# Substitutions in a nanobody against a stress-response A/B barrel protein

The target, a bacterial stress-response A/B barrel domain-containing protein: MAAGFMLSCQNQPSQEEKTVEKVIEKKIIKGEKVLRHVVLFKFKDESSAEDVKKVEDAFLGLSSKIEQIQDLEWGINNSPEGLDQGFTHCFLVTFASEEDRAIYLPHPDHKAFVDVLGPHLDKVLVVDYWTAD

The starting binder, a nanobody (VHH): EVQLVESGGGLVQPGGSLTLSCAASGFTFSDYWMAWYRQAPGKKRELVAGVSPSGRTNYMDSVKGRFTISRDNAKNSVYLQMNSLRAEDTAVYYCAARILGYDGRTYDYWGQGTLVTVSS

In silico complex, binder last:
């Protein structure tokens, strides 16, 4: 074996380099099972668009404050069938594990978000699930 | 039974001060978001000030710097200190308590109100 390295830098082959490349490619296509935390909100009628914006921004800000949040995605409910039950907002929080969720829920920054939410919340629905393989 | 009983309203001159009190019973007070609302004749009821279970406060813009909300969990009471009162502060003031139920809905409870009149 040559080429390359230091382990890699000055010796051959290159067989190690090709092997590493294949391993990297296989890891790229390999998925991981994750825990989804879906949160639906309906806001009080008396809450303004600016009040709701503050809640949206506070929720989105959690991803930079709580390292256990693997990903955060959200949107406005535009479902057309009349089955939305008044929910307007959907937030999808992704965790790597139930242990990470258990750190998130009592986290001080999550509690501070709940204080921003509370004056404006009419109702909430939460669904948690593991992704399929 | 949830009860909220306001007191401390009355007639006061412009620039004067008043302290409103709300005594709460029938629930675990420390779990509730507490607030003062007010309603002037012909106007819709508006949030004046609120305090969360964790102690965070919020105020409507027109009362910032003049009014202070506080809570005393040991006495199951919430207070509104009103300073530098103006004629536009004249209203019936209502104590409110809010909690999120296990069904995912918020539940609001209201006192009967106490009248504040600011007049020379």
């Amino acid at each position: 074996m040559a080429a390359g390295f230091m382990l890699s830098c000055q010796n051959q082959p290159s067989q190690e380099e090709k092997t590493v490349e294949k391993v990297i490619e296989k890891k790229i296509i390999k998925g991981e099972k994750v825990l989804r935390h879906v949160v639906l909100f309906k806001f009080k009628d008396e809450s303004s668009a600016e009040d709701v914006k503050k809640v949206e921004d506070a929720f989105l800000g959690l991803s930079s404050k709580i390292e256990q949040i693997q990903d955060l995605e959200w949107g406005i409910n535009n479902s057309p069938e009349g089955l939305d039950q008044g929910f307007t907002h959907c937030f999808l929080v992704t965790f790597a594990s139930e242990e990470d969720r258990a750190i998130y829920l009592p986290h001080p920054d999550h509690k501070a978000f709940v204080d921003v939410l509370g004056p404006h919340l009419d109702k909430v629905l939460v669904v948690d699930y593991w992704t399929a393989d | 039974e949830v009860q909220l009983v306001e007191s401390g309203g009355g007639l006061v001159q412009p620039g004067g001060s008043l302290t409103l009190s709300c005594a709460a019973s029938g629930f675990t007070f420390s779990d509730y978001w507490m607030a003062w609302y007010r309603q002037a004749p012909g106007k819709k009821r508006e949030l004046v000030a609120g305090v969360s279970p964790s102690g965070r406060t919020n105020y409507m813009d027109s009362v910032k710097g003049r009014f202070t909300i506080s809570r005393d969990n040991a006495k199951n009471s919430v207070y509104l200190q009103m300073n530098s009162l103006r004629a536009e502060d004249t209203a019936v003031y209502y104590c409110a308590a809010r909690i999120l139920g296990y069904d995912g809905r918020t539940y609001d409870y209201w006192g009967q109100g106490t009248l504040v009149t600011v007049s020379s």

The nanobody's CDR2 loop meets the target's helical Asp115. Its CDR3 loop lies along the target's strand residues Asp122 to Val124 and reaches the target's loop residues Lys44, Pro119 and Leu121. Numbering runs sequentially along each chain rather than following an antibody scheme.

All structures and binding effects here come from computation, not measurement. Each step alters the current lead, the best binder so far.

## Step 1: G104L

Q: Is the G104L variant's predicted binding stronger or weaker?

A: Weaker. The binder's Gly104 shares a backbone hydrogen bond with the target's Val124, and with leucine the model finds no reliable placement. Such close backbone pairing may leave little room for a side chain.

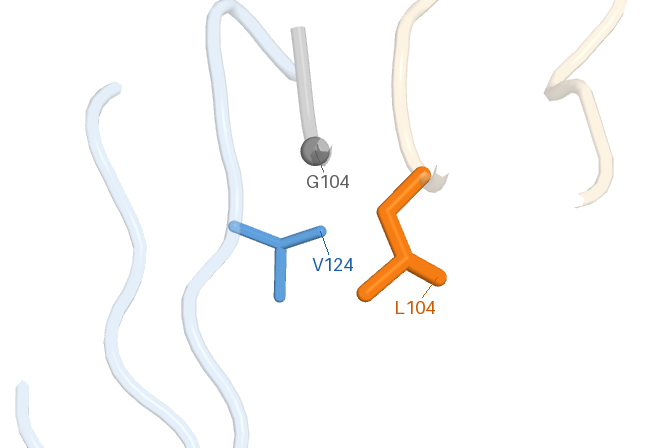
G104L beside the target's Val124, with the old side chain gray, the new one orange and target residues blue. Dashes in these pictures mark polar contacts in a single prediction; the description keeps to bonds found in a majority of the models.

## Step 2: L100W and D108G

Q: Do L100W and D108G weaken or strengthen modelled binding?

A: They weaken it. The binder's Leu100 rests against the target's Leu121 and Val124, while its Asp108 forms a salt bridge with target Lys44. The variant's position is uncertain, and either added bulk or lost charge could be responsible.

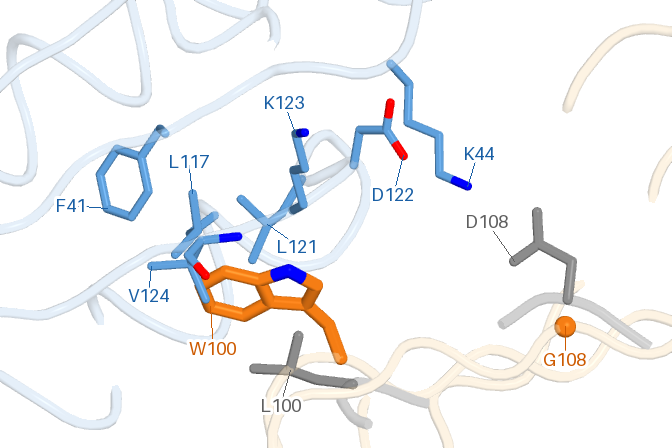
L100W and D108G laid onto the earlier pose, near target residues including Lys44, Leu121 and Val124.

## Step 3: G104R

Q: True or false: with G104R, the binder is predicted to bind less well than the current lead.

A: True. The backbone bond to the target's Val124 can no longer be modelled reliably. Arginine differs chemically from leucine yet also loses, suggesting that glycine's small size or flexibility matters.

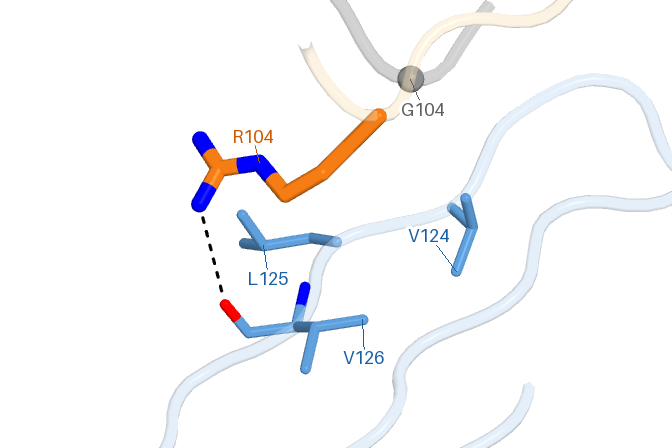
G104R beside the target's Val124, Leu125 and Val126.

## Step 4: S52G and R98F

Q: What do S52G and R98F do to predicted affinity?

A: They raise it, and this variant becomes the current lead. The binder's Arg98 holds a positive charge near the target's positive Lys44. Phenylalanine keeps that contact without the charge, though it gives up a hydrogen bond to the backbone of target Pro119. Binder position 52, now glycine, only grazes target Asp115.

Binder Ser54 gains a backbone hydrogen bond to that aspartate, while binder Arg56 and Asp108 lose their salt bridges. Binder Thr106 stops packing against target Leu121, and binder Lys64 nears the like-charged target Lys54. Relief of repulsion at position 98 may outweigh these costs, but neither substitution is tested alone.

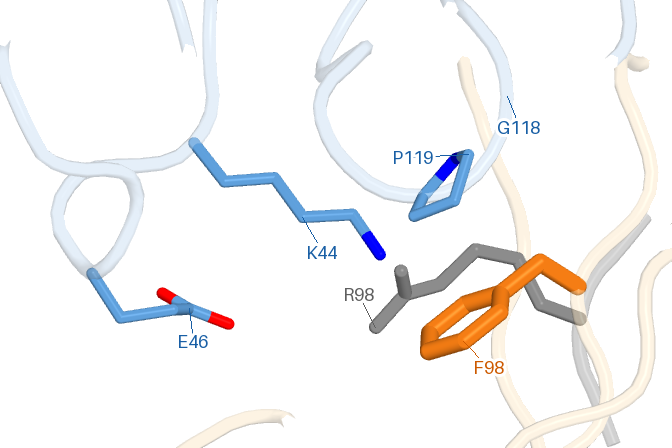
R98F with the target's Lys44, Glu46, Gly118 and Pro119.

## Step 5: G104N

Q: Would G104N be a setback for this binder?

A: Yes, predicted binding worsens greatly. The pairing with the target's Val124 gives way to an uncertain arrangement. Asparagine can adopt some of glycine's unusual backbone angles, but that apparently does not suffice.

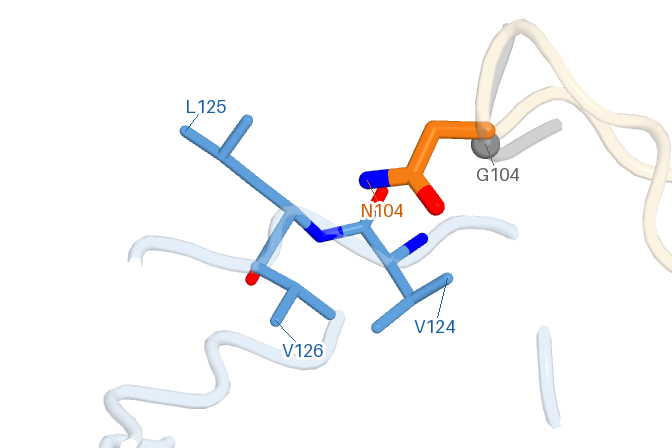
G104N laid onto the earlier pose, beside the target's Val124, Leu125 and Val126.

## Step 6: T106V

Q: Which word fits the T106V variant's computed binding: stronger or weaker?

A: Weaker, by a wide margin. The binder's Thr106 hydrogen-bonds to the backbone of the target's Leu121 and Asp122. Valine has a similar shape but no hydroxyl, and the variant has no dependable placement. In this lead, the hydroxyl may help hold CDR3 in position.

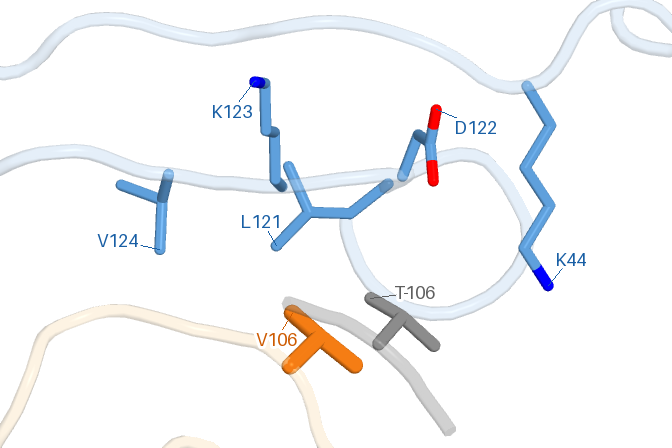
T106V with the target's Lys44 and Leu121 to Val124.

## Step 7: Y32I

Q: Is Y32I expected to weaken or strengthen binding?

A: To weaken it greatly, leaving the complex poorly defined. The binder's Tyr32, in CDR1, has no consistent contact with the target, so contacts do not explain this result.

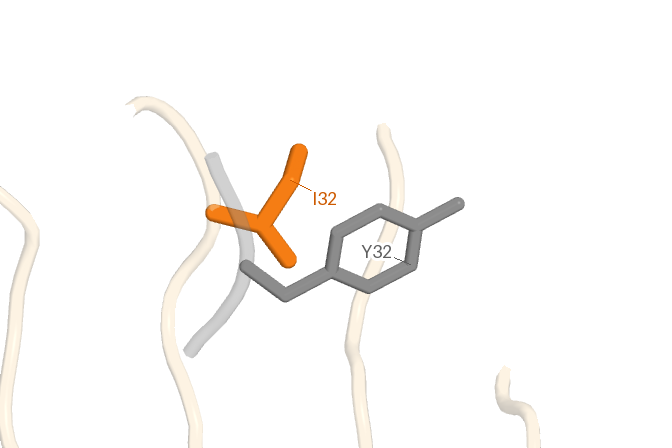
Y32I, with no target residue close enough to be drawn.

## Step 8: W33R, R56N, F98L and G104L

Q: True or false: W33R, R56N, F98L and G104L leave predicted binding below the current lead's.

A: True, far below. In the lead, binder Trp33 contacts target Val114 and Gly118, binder Arg56 lies against target Ala112 and Asp115, and binder Phe98 meets target Lys44. The variant cannot be placed reliably. G104L is unfavorable alone in step 1, but each substitution's share here is unknown.

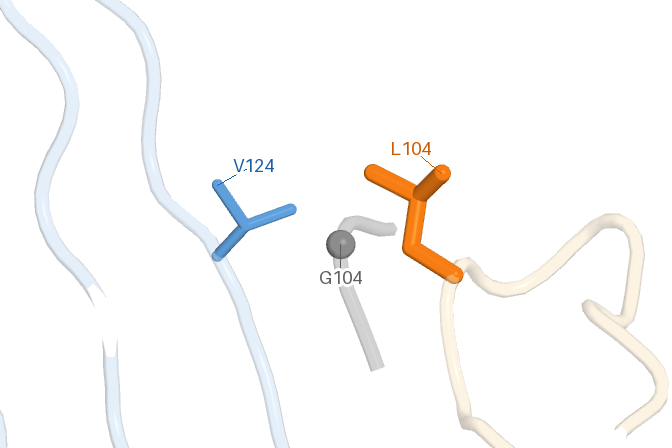
G104L laid onto the earlier pose, beside the target's Val124.

## Step 9: W33S, R56Y, G104D and T106D

Q: What happens to computed affinity with W33S, R56Y, G104D and T106D?

A: It falls sharply, and no clear binding geometry emerges. The binder loses a large ring at 33 and a positive charge beside target Asp115. Both strand-pairing positions also become acidic, which may be unfavorable near target Asp122.

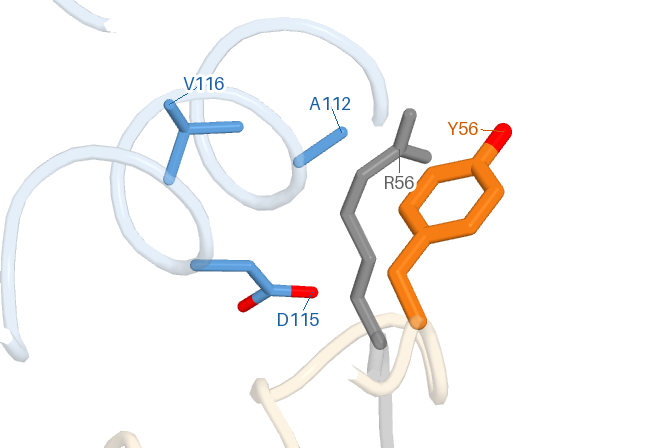
R56Y with the target's Ala112, Asp115 and Val116.

## Step 10: G104P

Q: Would G104P move this binder backward?

A: Yes, modelled binding is much worse and the placement is doubtful. Proline restricts the backbone and lacks an amide hydrogen, either of which could disrupt pairing with the target's Val124.

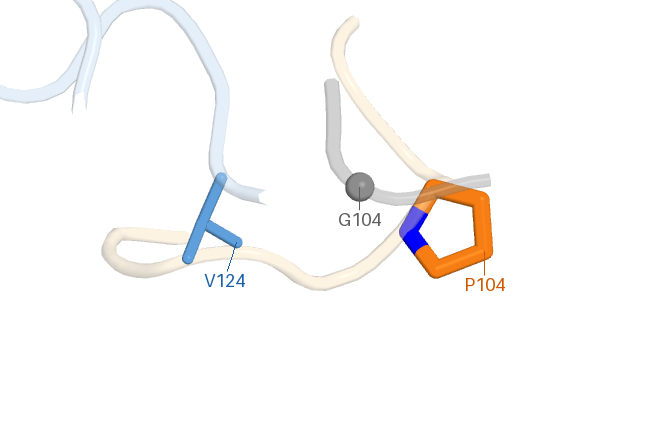
G104P laid onto the earlier pose, beside the target's Val124.

## Step 11: G55S, R56K, Y59M and F98V

Q: With G55S, R56K, Y59M and F98V, is predicted binding stronger or weaker?

A: Much weaker, with no trustworthy complex. The binder's Gly55 and Tyr59 only brush the target, whereas its Arg56 and Phe98 lie against target Asp115 and Lys44, respectively. Shortening those two side chains may cost packing, though the effects cannot be separated.

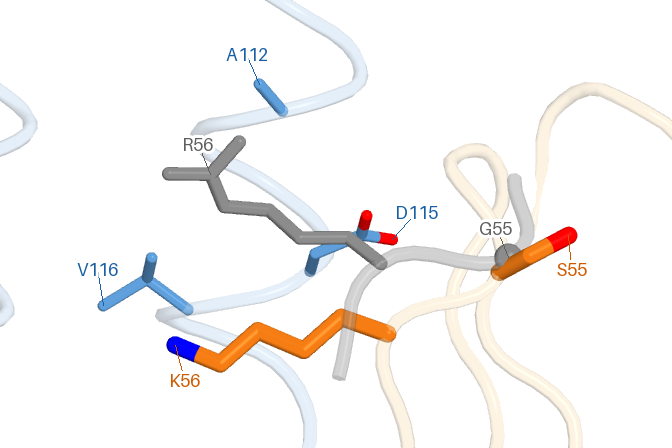
R56K and G55S with the target's Ala112, Asp115 and Val116.

## Step 12: G52M

Q: Does G52M weaken or strengthen computed binding?

A: It weakens it. Methionine presses against the target's Asp115, which glycine hardly reaches, but binder Ser54 loses its backbone hydrogen bond to that residue. The added packing seems a poor trade.

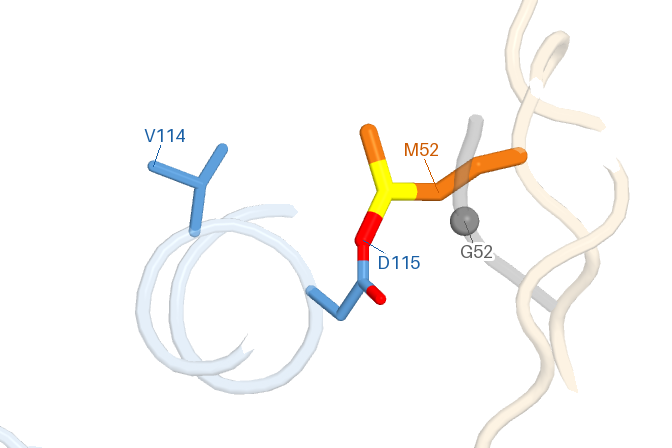
G52M with the target's Val114 and Asp115.

## Step 13: G52E and Y59V

Q: True or false: with G52E and Y59V, expected binding falls short of the current lead's.

A: True, by a long way, and the new contacts are uncertain. Glutamate would put a negative charge near the target's Asp115, so repulsion is plausible. Replacing binder Tyr59, which just skims target Lys54, may also contribute.

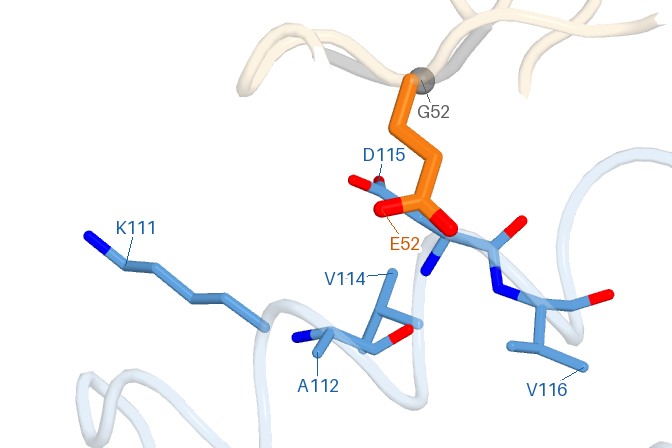
G52E laid onto the earlier pose, near target residues including Lys111 and Asp115.

## Step 14: G52V, F98R, L100I and R105T

Q: What do G52V, F98R, L100I and R105T do to predicted affinity?

A: They lower it greatly, leaving the orientation unresolved. Replacing binder Arg105 removes a like charge beside target Lys123, but F98R restores one near target Lys44. The beta-branched valine and isoleucine may also fit poorly against target Asp115 and Val124.

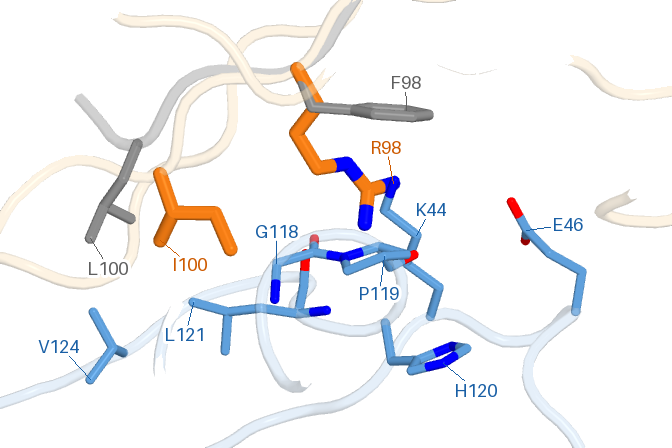
L100I and F98R laid onto the earlier pose, near target residues including Lys44, Pro119 and Val124.

## Step 15: Y32I, R56L, N58D and T106V

Q: Would Y32I, R56L, N58D and T106V set this binder back?

A: No, predicted binding improves greatly, and all four join the current lead. The binder's Leu56 keeps the packing and backbone hydrogen bond with target Asp115, though not the contact with target Ala112. Binder Val106 loses the hydroxyl's bonds but keeps the backbone pairing with target Asp122 and nestles against both it and Leu121. Binder Ile32 and Asp58 make no consistent target contact.

Elsewhere, binder Phe98 gains contact with target Pro119, and binder Asp108 regains its salt bridge to target Lys44, although it nears the acidic target Glu46. Binder Lys64 no longer sits close to target Lys54.

Y32I and T106V are each strongly unfavorable alone, so their effects evidently depend on the accompanying substitutions. The group may seat the binder a little differently, and no single member can take the credit.

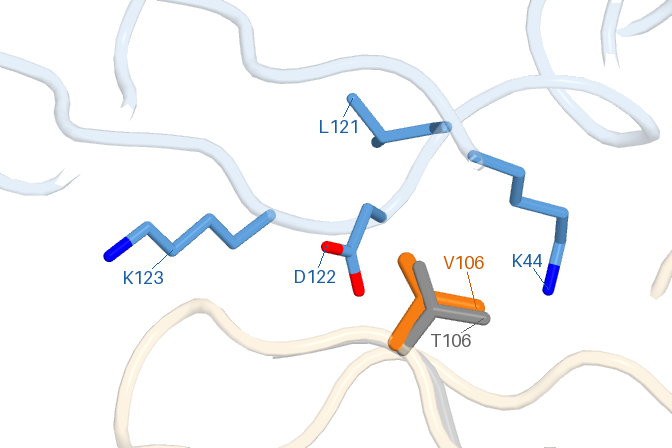
T106V with the target's Lys44, Leu121, Asp122 and Lys123.

## Step 16: W33V and V106Y

Q: Is modelled binding stronger or weaker with W33V and V106Y?

A: Far weaker, without a reliable placement. The binder's Trp33 covers the target's Gly118 and Pro119, which valine may be too short to reach. Tyrosine at 106 could also crowd the target's Leu121 and Asp122.

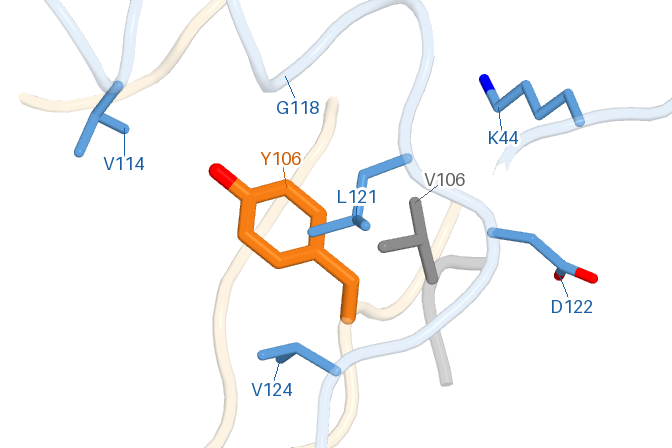
V106Y near target residues including Lys44, Leu121 and Asp122.

## Step 17: W33Y

Q: Does W33Y weaken or strengthen predicted binding?

A: It strengthens it, giving a new lead. Like tryptophan, tyrosine lies against the target's Gly118 and Pro119, a kind of surface that suits flat rings. Binder Phe98 loses contact with target Lys44. The smaller ring may fit better, but the contacts alone do not explain the gain.

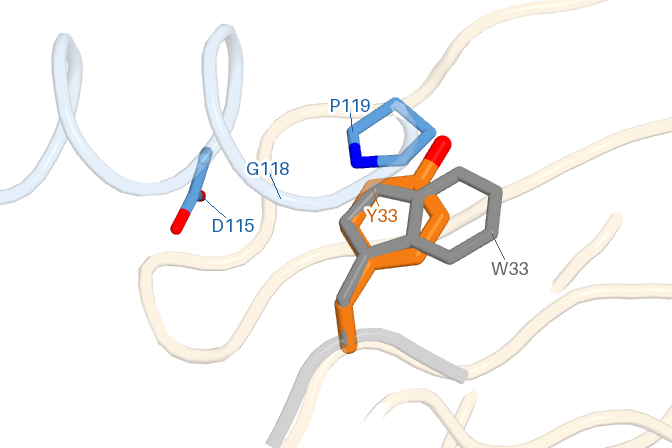
W33Y with the target's Asp115, Gly118 and Pro119.

## The resulting design

The best design carries Y32I, W33Y, S52G, R56L, N58D, R98F and T106V. It is predicted to bind far better than the starting nanobody, and its interface is modelled with confidence.

Its sequence: EVQLVESGGGLVQPGGSLTLSCAASGFTFSDIYMAWYRQAPGKKRELVAGVGPSGLTDYMDSVKGRFTISRDNAKNSVYLQMNSLRAEDTAVYYCAAFILGYDGRVYDYWGQGTLVTVSS

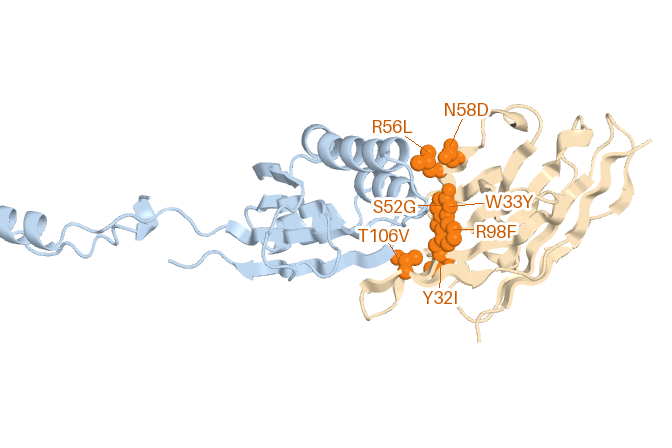
The whole final complex, with the target pale blue, the binder pale orange and side chains that differ from the start as orange spheres.

## What this target wants from a binder

The predictions favor a CDR3 that pairs backbone to backbone with the target's strand, through binder Gly104 to target Val124 and binder position 106 to target Asp122. Glycine beats every replacement tried at 104. Position 106 suits a compact, branched side chain, with valine succeeding only alongside Ile32, Leu56 and Asp58.

Around that pairing, the favored binder places aromatic Tyr33 on target Gly118 and Pro119, uncharged Phe98 on target Pro119, hydrophobic Leu100 on target Val124, and acidic Asp108 beside target Lys44. Its CDR2 holds target Asp115 through hydrogen bonds from Ser54 and the backbone of Leu56, while position 52 stays small.

The predictions argue against any side chain at binder position 104 and against bulk at 52. Less directly, since the evidence comes from combined substitutions, they disfavor a positive charge at 98, a nonaromatic residue at 33, and a large or acidic one at 106.